# Side-chain swaps in a minibinder against cytokinin riboside 5'-monophosphate phosphoribohydrolase

An exposed strand offers a binder backbone hydrogen bonds, but when leucines, valines, arginines and aspartates surround it, the binder must accommodate nonpolar and charged groups side by side. This site on cytokinin riboside 5'-monophosphate phosphoribohydrolase from Actinomycetes posed that problem to a 65-residue minibinder.

Target sequence: MALSVCVFCSSSDMVADRYLKLAEEVGTAIAARGWTLISGGEHVSMMGAVAAAARASGAQTVGIVSDSLLHRADRDSDRLVVAQSLGARKRRMTEAADALLALPGGIGTCDEIFTAWTEHMVGAHAKPIVLLDPDDHFGGLLDWLAGVRARGFLKERSLAAVRRVRTVAEALDACAGRLPAVASR

Starting binder: PKIPEKYGDNFPSLEFSNEEMDDEEKVKEIARETAKEYGMSEEDYQILREWYLMILEEEIKKKNQ

The two are predicted to dock like this:
């Protein structure tokens, strides 16, 4: 069965080229699996790069933009969804996808991660949530969350709902539910 | 147009393909079909239709720049 994967990533035009190349690799790999790419639908930076690479390799792309940011829309999207608000956009991104994949990003990417994570914790969905982290971009955040668990604000099974991986192949395998669980130590 | 508050975040998004992005008659049909699916009043349908056509108009202007 072909999957739809929503990629959370940056639209900042200040990110280093290696993040753009990582986004391109992800888009190409999604296409190689015959999957559909879902994104926030902006044409710039990593968000534009992942969509362009996926399309160039034959994937269907779906961009989900808010009305207020329509001027930034990726017009080459195979399908464009225009939501009435940023909240509606974020909800539609999760609803449309079989799995959620975050690349290195900023506050907006973290907002998307935590929203999907919280929804998973309360049973609103059971979709894989995967962090692709080849260079420890999320390391500080994950260290802090381990402390949150140690101080009693988060259960270990809640923390385990999100899977950190280091390579694109592992990320897509995790999205498909094909990556073995990592024993906690 | 002013989207009715009763919908919150559930007012129907406009979804179209690349080929539909400059096709006014297709967008009107999408609005009609969507309003029927949602069981909208005539007043709400006109708001939906107007909003969809405004989105289309903005996309056409950007293509012509």
């Amino acid at each position: 069965m072909a999957l739809s994967v929503c990629v959370f990533c940056s639209s900042s035009d200040m990110v280093a080229d290696r993040y753009l190349k990582l986004a391109e690799e992800v888009g190409t790999a999604i296409a190689a699996r015959g999957w559909t790419l879902i994104s926030g639908g902006e044409h710039v930076s990593m968000m534009g790069a992942v969509a362009a690479a996926a399309r160039a390799s034959g994937a269907q792309t779906v961009g989900i933009v808010s009305d207020s940011l329509l001027h930034r829309a990726d017009r080459d999207s195979d399908r464009l969804v225009v939501a009435q608000s940023l909240g509606a956009r974020k909800r539609r991104m999760t609803e449309a996808a079989d799995a959620l994949l975050a690349l290195p990003g900023g506050i907006g990417t973290c907002d998307e991660i935590f929203t999907a994570w919280t929804e998973h914790m309360v049973g609103a969905h059971a979709k894989p949530i995967v962090l692709l982290d080849p260079d420890d971009h999320f390391g500080g955040l994950l260290d802090w969350l381990a402390g949150v668990r140690a101080r009693g604000f988060l259960k270990e099974r809640s923390l385990a709902a999100v899977r950190r991986v280091r390579t694109v192949a592992e990320a897509l395998d995790a999205c498909a539910g094909r990556l073995p669980a990592v024993a906690s130590r | 147009p002013k989207i009715p508050e009763k919908y919150g975040d559930n007012f129907p998004s406009l979804e179209f393909s690349n080929e539909e992005m400059d096709d006014e008659e297709k967008v009107k049909e999408i609005a009609r079909e969507t309003a029927k699916e949602y069981g909208m009043s005539e007043e709400d349908y006109q708001i939906l239709r107007e909003w969809y056509l405004m989105i289309l108009e903005e996309e056409i202007k950007k293509k012509n720049q």

A structure prediction model supplied every structure and the verdict on every swap, so nothing here was measured. Each variant carried one swap in the best binder so far, the incumbent, and was compared with it.

## F16->S

The calculation disfavored serine at binder position 16. In the binder's first strand, F16 had paired its backbone with target L80 and rested against that residue. The variant could not be placed reliably, so a need for a nonpolar side chain here was only an inference.

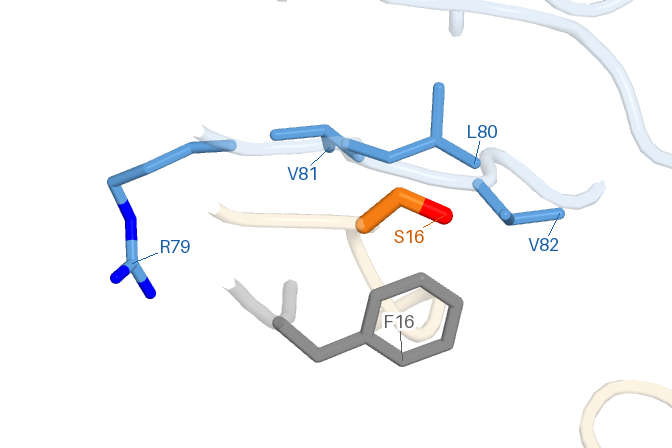
F16->S laid onto the earlier design's pose near target L80 and V82, with the old side chain gray, the new one orange and target residues blue. Dashes in these pictures mark polar contacts in a single prediction; the text follows the consensus of the predictions, so the two can differ.

## K62->L

This swap in the binder's second helix was favored and gave a new incumbent. K62 had hydrogen-bonded to the backbone of target H71, but held its positive charge near target R75. Leucine kept contact with both and reached target L70. Relief of repulsion and added nonpolar contact probably outweighed the loss of that bond and of another between binder S13 and target R92.

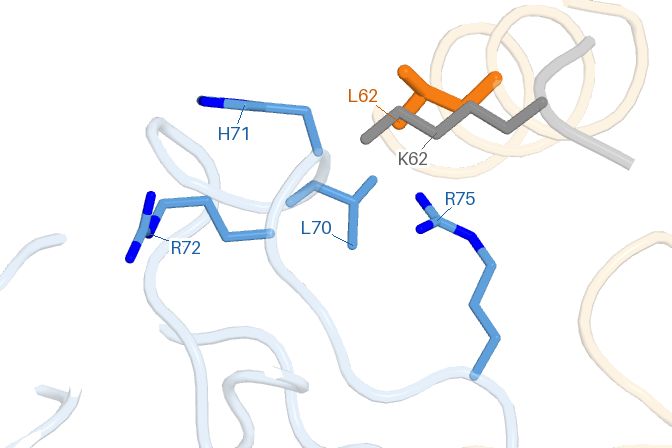
K62->L beside target L70, H71 and R75.

## F16->L

Leucine at position 16 was favored by the calculation and joined L62 in the incumbent. The backbone pairing with target L80 survived, the packing against it did not, and binder S13 regained its bond to target R92. Read alongside serine, this suggested that the position suited a nonpolar residue but needed no ring.

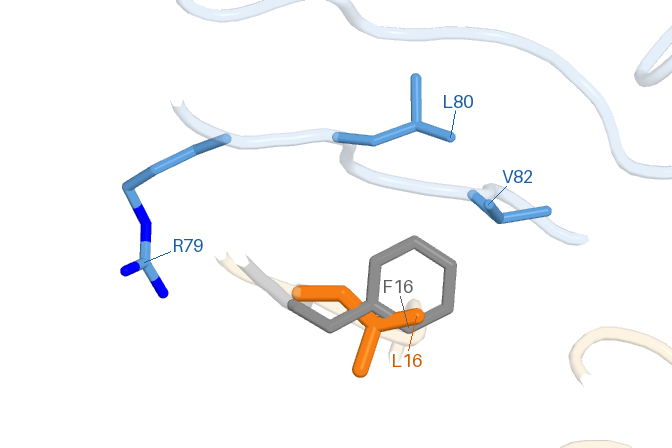
F16->L near target R79, L80 and V82.

## E15->W

Tryptophan at strand position 15 was disfavored. E15 had formed salt bridges with target R79 and R92 while touching V81, and tryptophan retained only the V81 contact. A new backbone hydrogen bond between binder D9 and target R92 apparently could not replace the charge pairing.

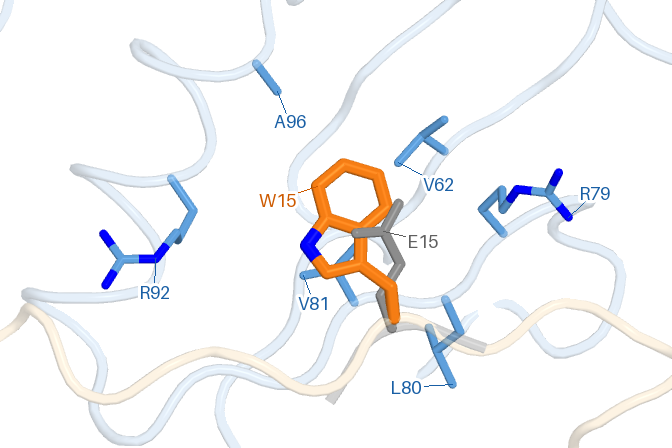
E15->W with target R79, V81 and R92.

## I55->W

The calculation strongly disfavored tryptophan at position 55 of the second helix. I55 had sat against target V82, whereas the variant yielded no trustworthy arrangement. The indole may have been too large for the space between helix and target.

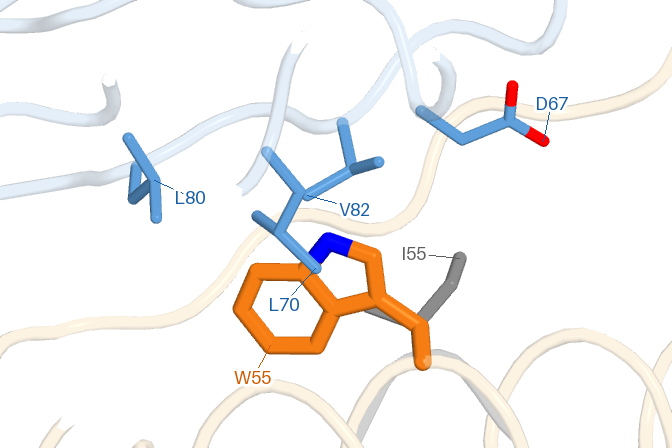
I55->W among target D67, L70, L80 and V82.

## S13->Y

Tyrosine at strand position 13 was neither favored nor disfavored, and the incumbent kept serine. The hydrogen bond to target R92 gave way to packing against target V81, A83, A88 and R92, while binder E15 lost its salt bridge to R92. The added surface may have roughly offset the polar losses.

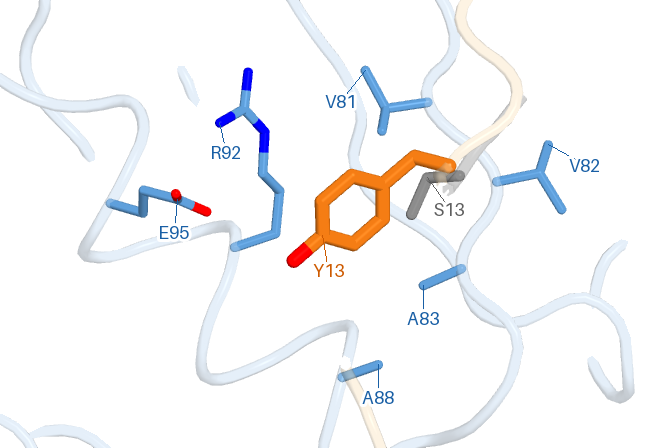
S13->Y near target V81, A83, A88 and R92.

## S13->M

Methionine at the same position was strongly disfavored. It too gave up the bond to target R92, and it touched the same residues as tyrosine. Despite some new contacts elsewhere, binder L14 lost its backbone pairing with target V82, and binder G8 and F11 lost backbone bonds to target Q84. Accommodating methionine seemed to disturb the strand and the preceding loop.

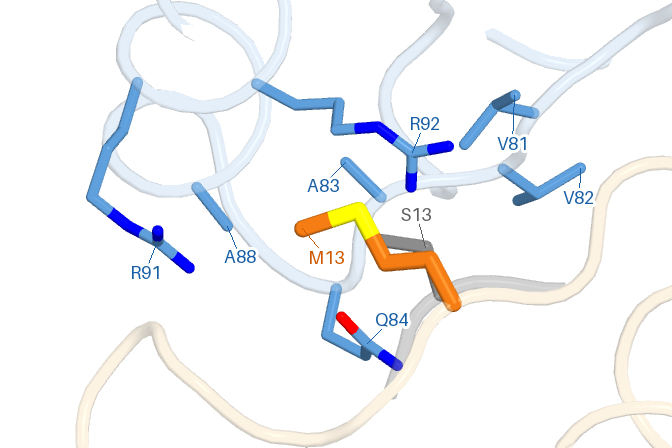
S13->M with target V81, V82, Q84 and R92.

## S17->T

The calculation was essentially indifferent to threonine at strand position 17, so S17 stayed. Both residues only grazed target D78 and R79, which probably left the extra methyl group little to do. The bond between binder S13 and target R92 disappeared without evident cost.

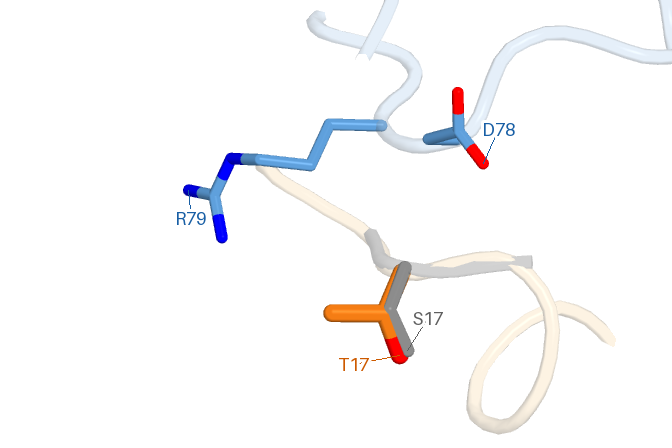
S17->T beside target D78 and R79.

## D9->S

Serine at loop position 9 was disfavored by the calculation. Like aspartate, it touched target A88 and made a backbone hydrogen bond to R91, but it exchanged the bond to target S85 for another to R91. The S85 bond, or a negative charge near the arginine, may have been worth more.

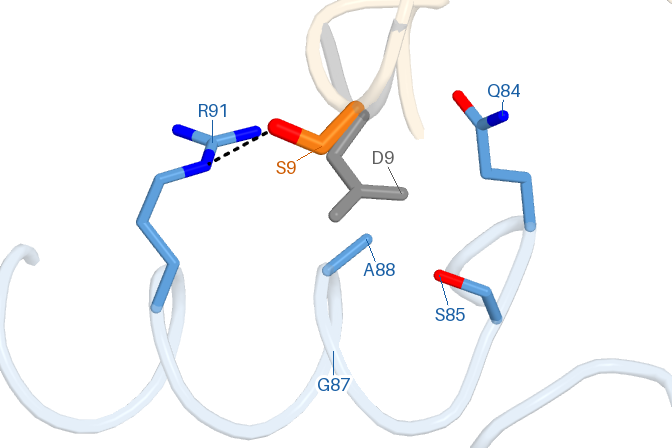
D9->S near target S85, A88 and R91.

## M21->Q

Glutamine at loop position 21 came out about level with the incumbent and was not carried forward. M21 had leaned on target L80, whereas glutamine merely brushed target R75, S77 and L80, and binder N18 lost its bond to the S77 backbone. These contacts appeared to contribute little in this background.

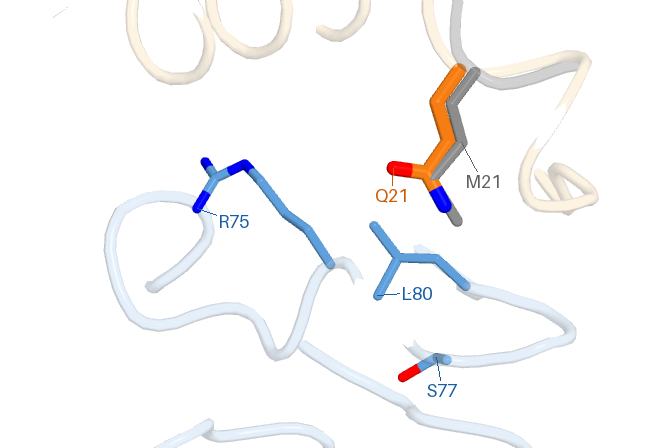
M21->Q with target R75, S77 and L80.

## S13->L

The calculation strongly disfavored leucine at position 13. Contacts with target V81, V82, A83 and R92 replaced serine's hydrogen bond, while binder F11 lost its backbone bond to target Q84 and binder M21 left target L80. Size alone could not explain this, since tyrosine had been tolerated. Leucine's shape may have unsettled the neighboring loop.

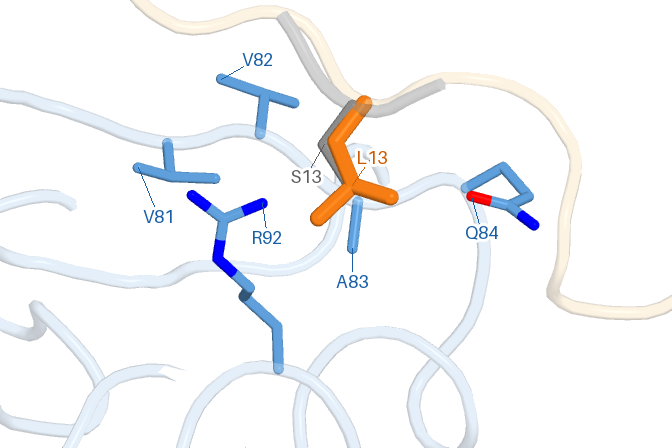
S13->L among target V81, V82, A83 and R92.

## W51->V

Valine at position 51 in the second helix was disfavored by a wide margin. W51 had hydrogen-bonded to target D67 and lain against D67, A83 and Q84. Valine scarcely reached Q84, which also lost its backbone bond with binder G8. The short side chain presumably could replace neither the indole's breadth nor its donor group.

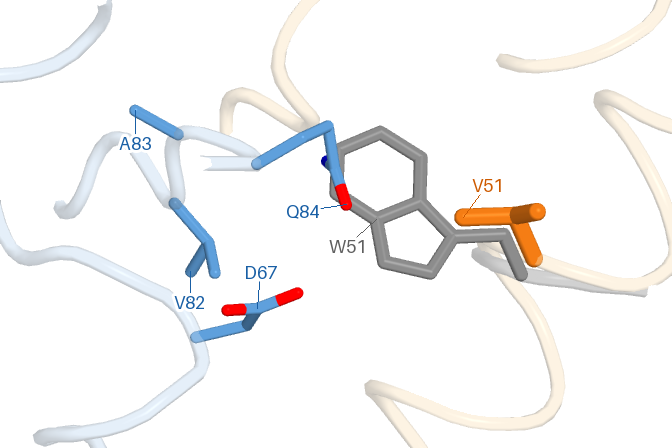
W51->V near target D67, A83 and Q84.

## I3->N

Asparagine at loop position 3 was disfavored. Both side chains contacted target Q84, but in the variant binder G8 and F11 lost their backbone bonds to it, with F11 packing there instead. Isoleucine may have helped hold the loop in a shape suited to those bonds.

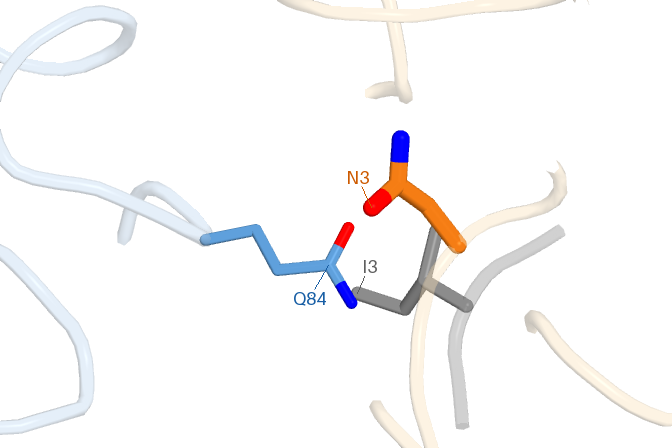
I3->N beside target Q84.

## S13->Q

The calculation disfavored glutamine at position 13. It preserved a hydrogen bond to target R92 and added packing on V81, V82, A83 and R92. However, binder D9 traded its bond to target S85 for a backbone bond to target Q84, and binder F11 lost its own to Q84. That F11 bond had also vanished with methionine and leucine, but not tyrosine, suggesting that effects on the loop mattered more than bonding to R92.

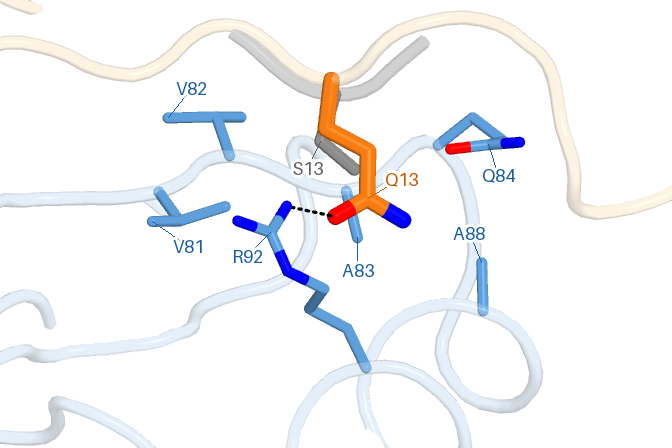
S13->Q with target V81, A83, Q84 and R92.

## W51->F

Phenylalanine at position 51 was strongly disfavored by the calculation. Its ring still met target D67 and Q84, but lost the A83 contact and could not donate a hydrogen bond to D67. New packing by binder D9 and S13 did not compensate. An aromatic ring alone seemed insufficient, although neither swap here separated tryptophan's size from its hydrogen bond.

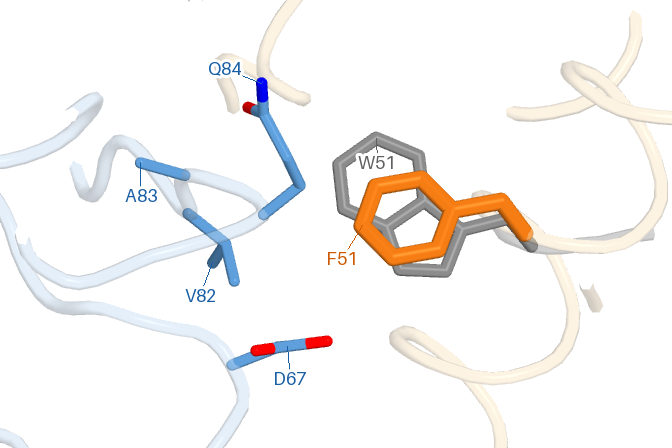
W51->F near target D67, A83 and Q84.

## E59->L

Leucine at position 59 in the second helix was strongly favored, and this variant became the incumbent. E59 had formed a salt bridge with target R75. Leucine instead settled against target L70 and L80 and made a backbone hydrogen bond to R75. Binder N18 and M21 also gained contacts with R75, and binder I55 reached L70 as binder L62 left it. Covering the two target leucines probably repaid more than an exposed salt bridge had.

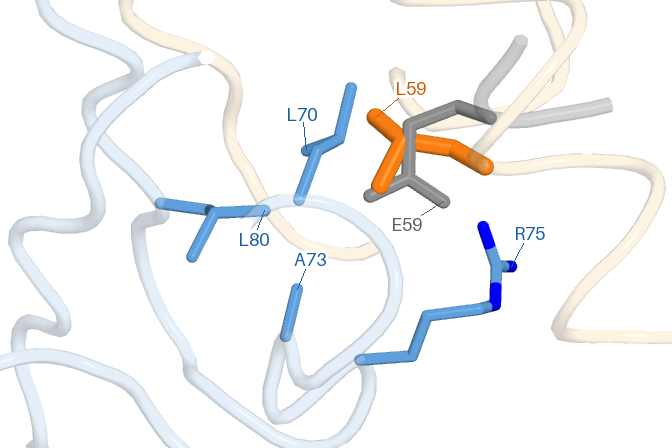
E59->L among target L70, R75 and L80.

## The design with K62->L, F16->L and E59->L

The best design combined these three swaps. The calculation strongly favored it over the start, and its interface was predicted with confidence.

Final binder: PKIPEKYGDNFPSLELSNEEMDDEEKVKEIARETAKEYGMSEEDYQILREWYLMILEELIKLKNQ

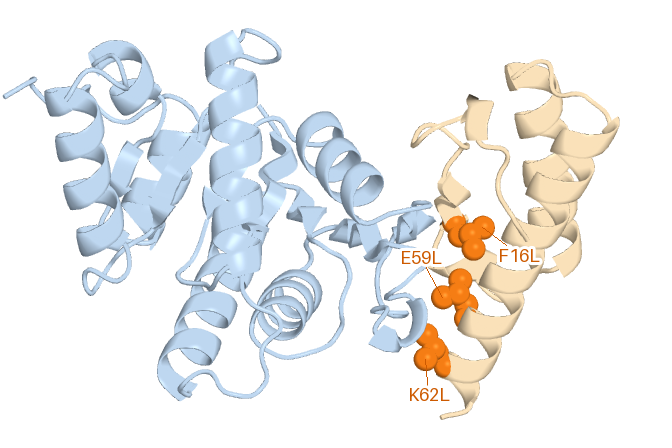
The whole final complex, with the target pale blue, the binder pale orange and side chains that differ from the start as orange spheres.

## What the target wanted from a binder

The predictions favored a binder whose backbone at L14, L16 and N18 paired with target V82, L80 and D78. Along that stretch they preferred leucine at 16, glutamate at 15 to meet target R79 and R92, and serine or tyrosine at 13. In the preceding loop they favored I3 and D9, along with intact backbone bonds to target Q84. On the helix they favored W51 against target D67, and medium-sized aliphatic residues at 55, 59 and 62 over target L70, H71, L80 and V82. Binder positions 17 and 21 tolerated the swaps tried.

The predictions argued against lysine at binder position 62 near target R75, tryptophan at 15 or 55, smaller residues at 51, serine at 9 or 16, and asparagine at 3. They also disfavored methionine, leucine and glutamine at 13, where extra side-chain contact came with lost backbone hydrogen bonds nearby.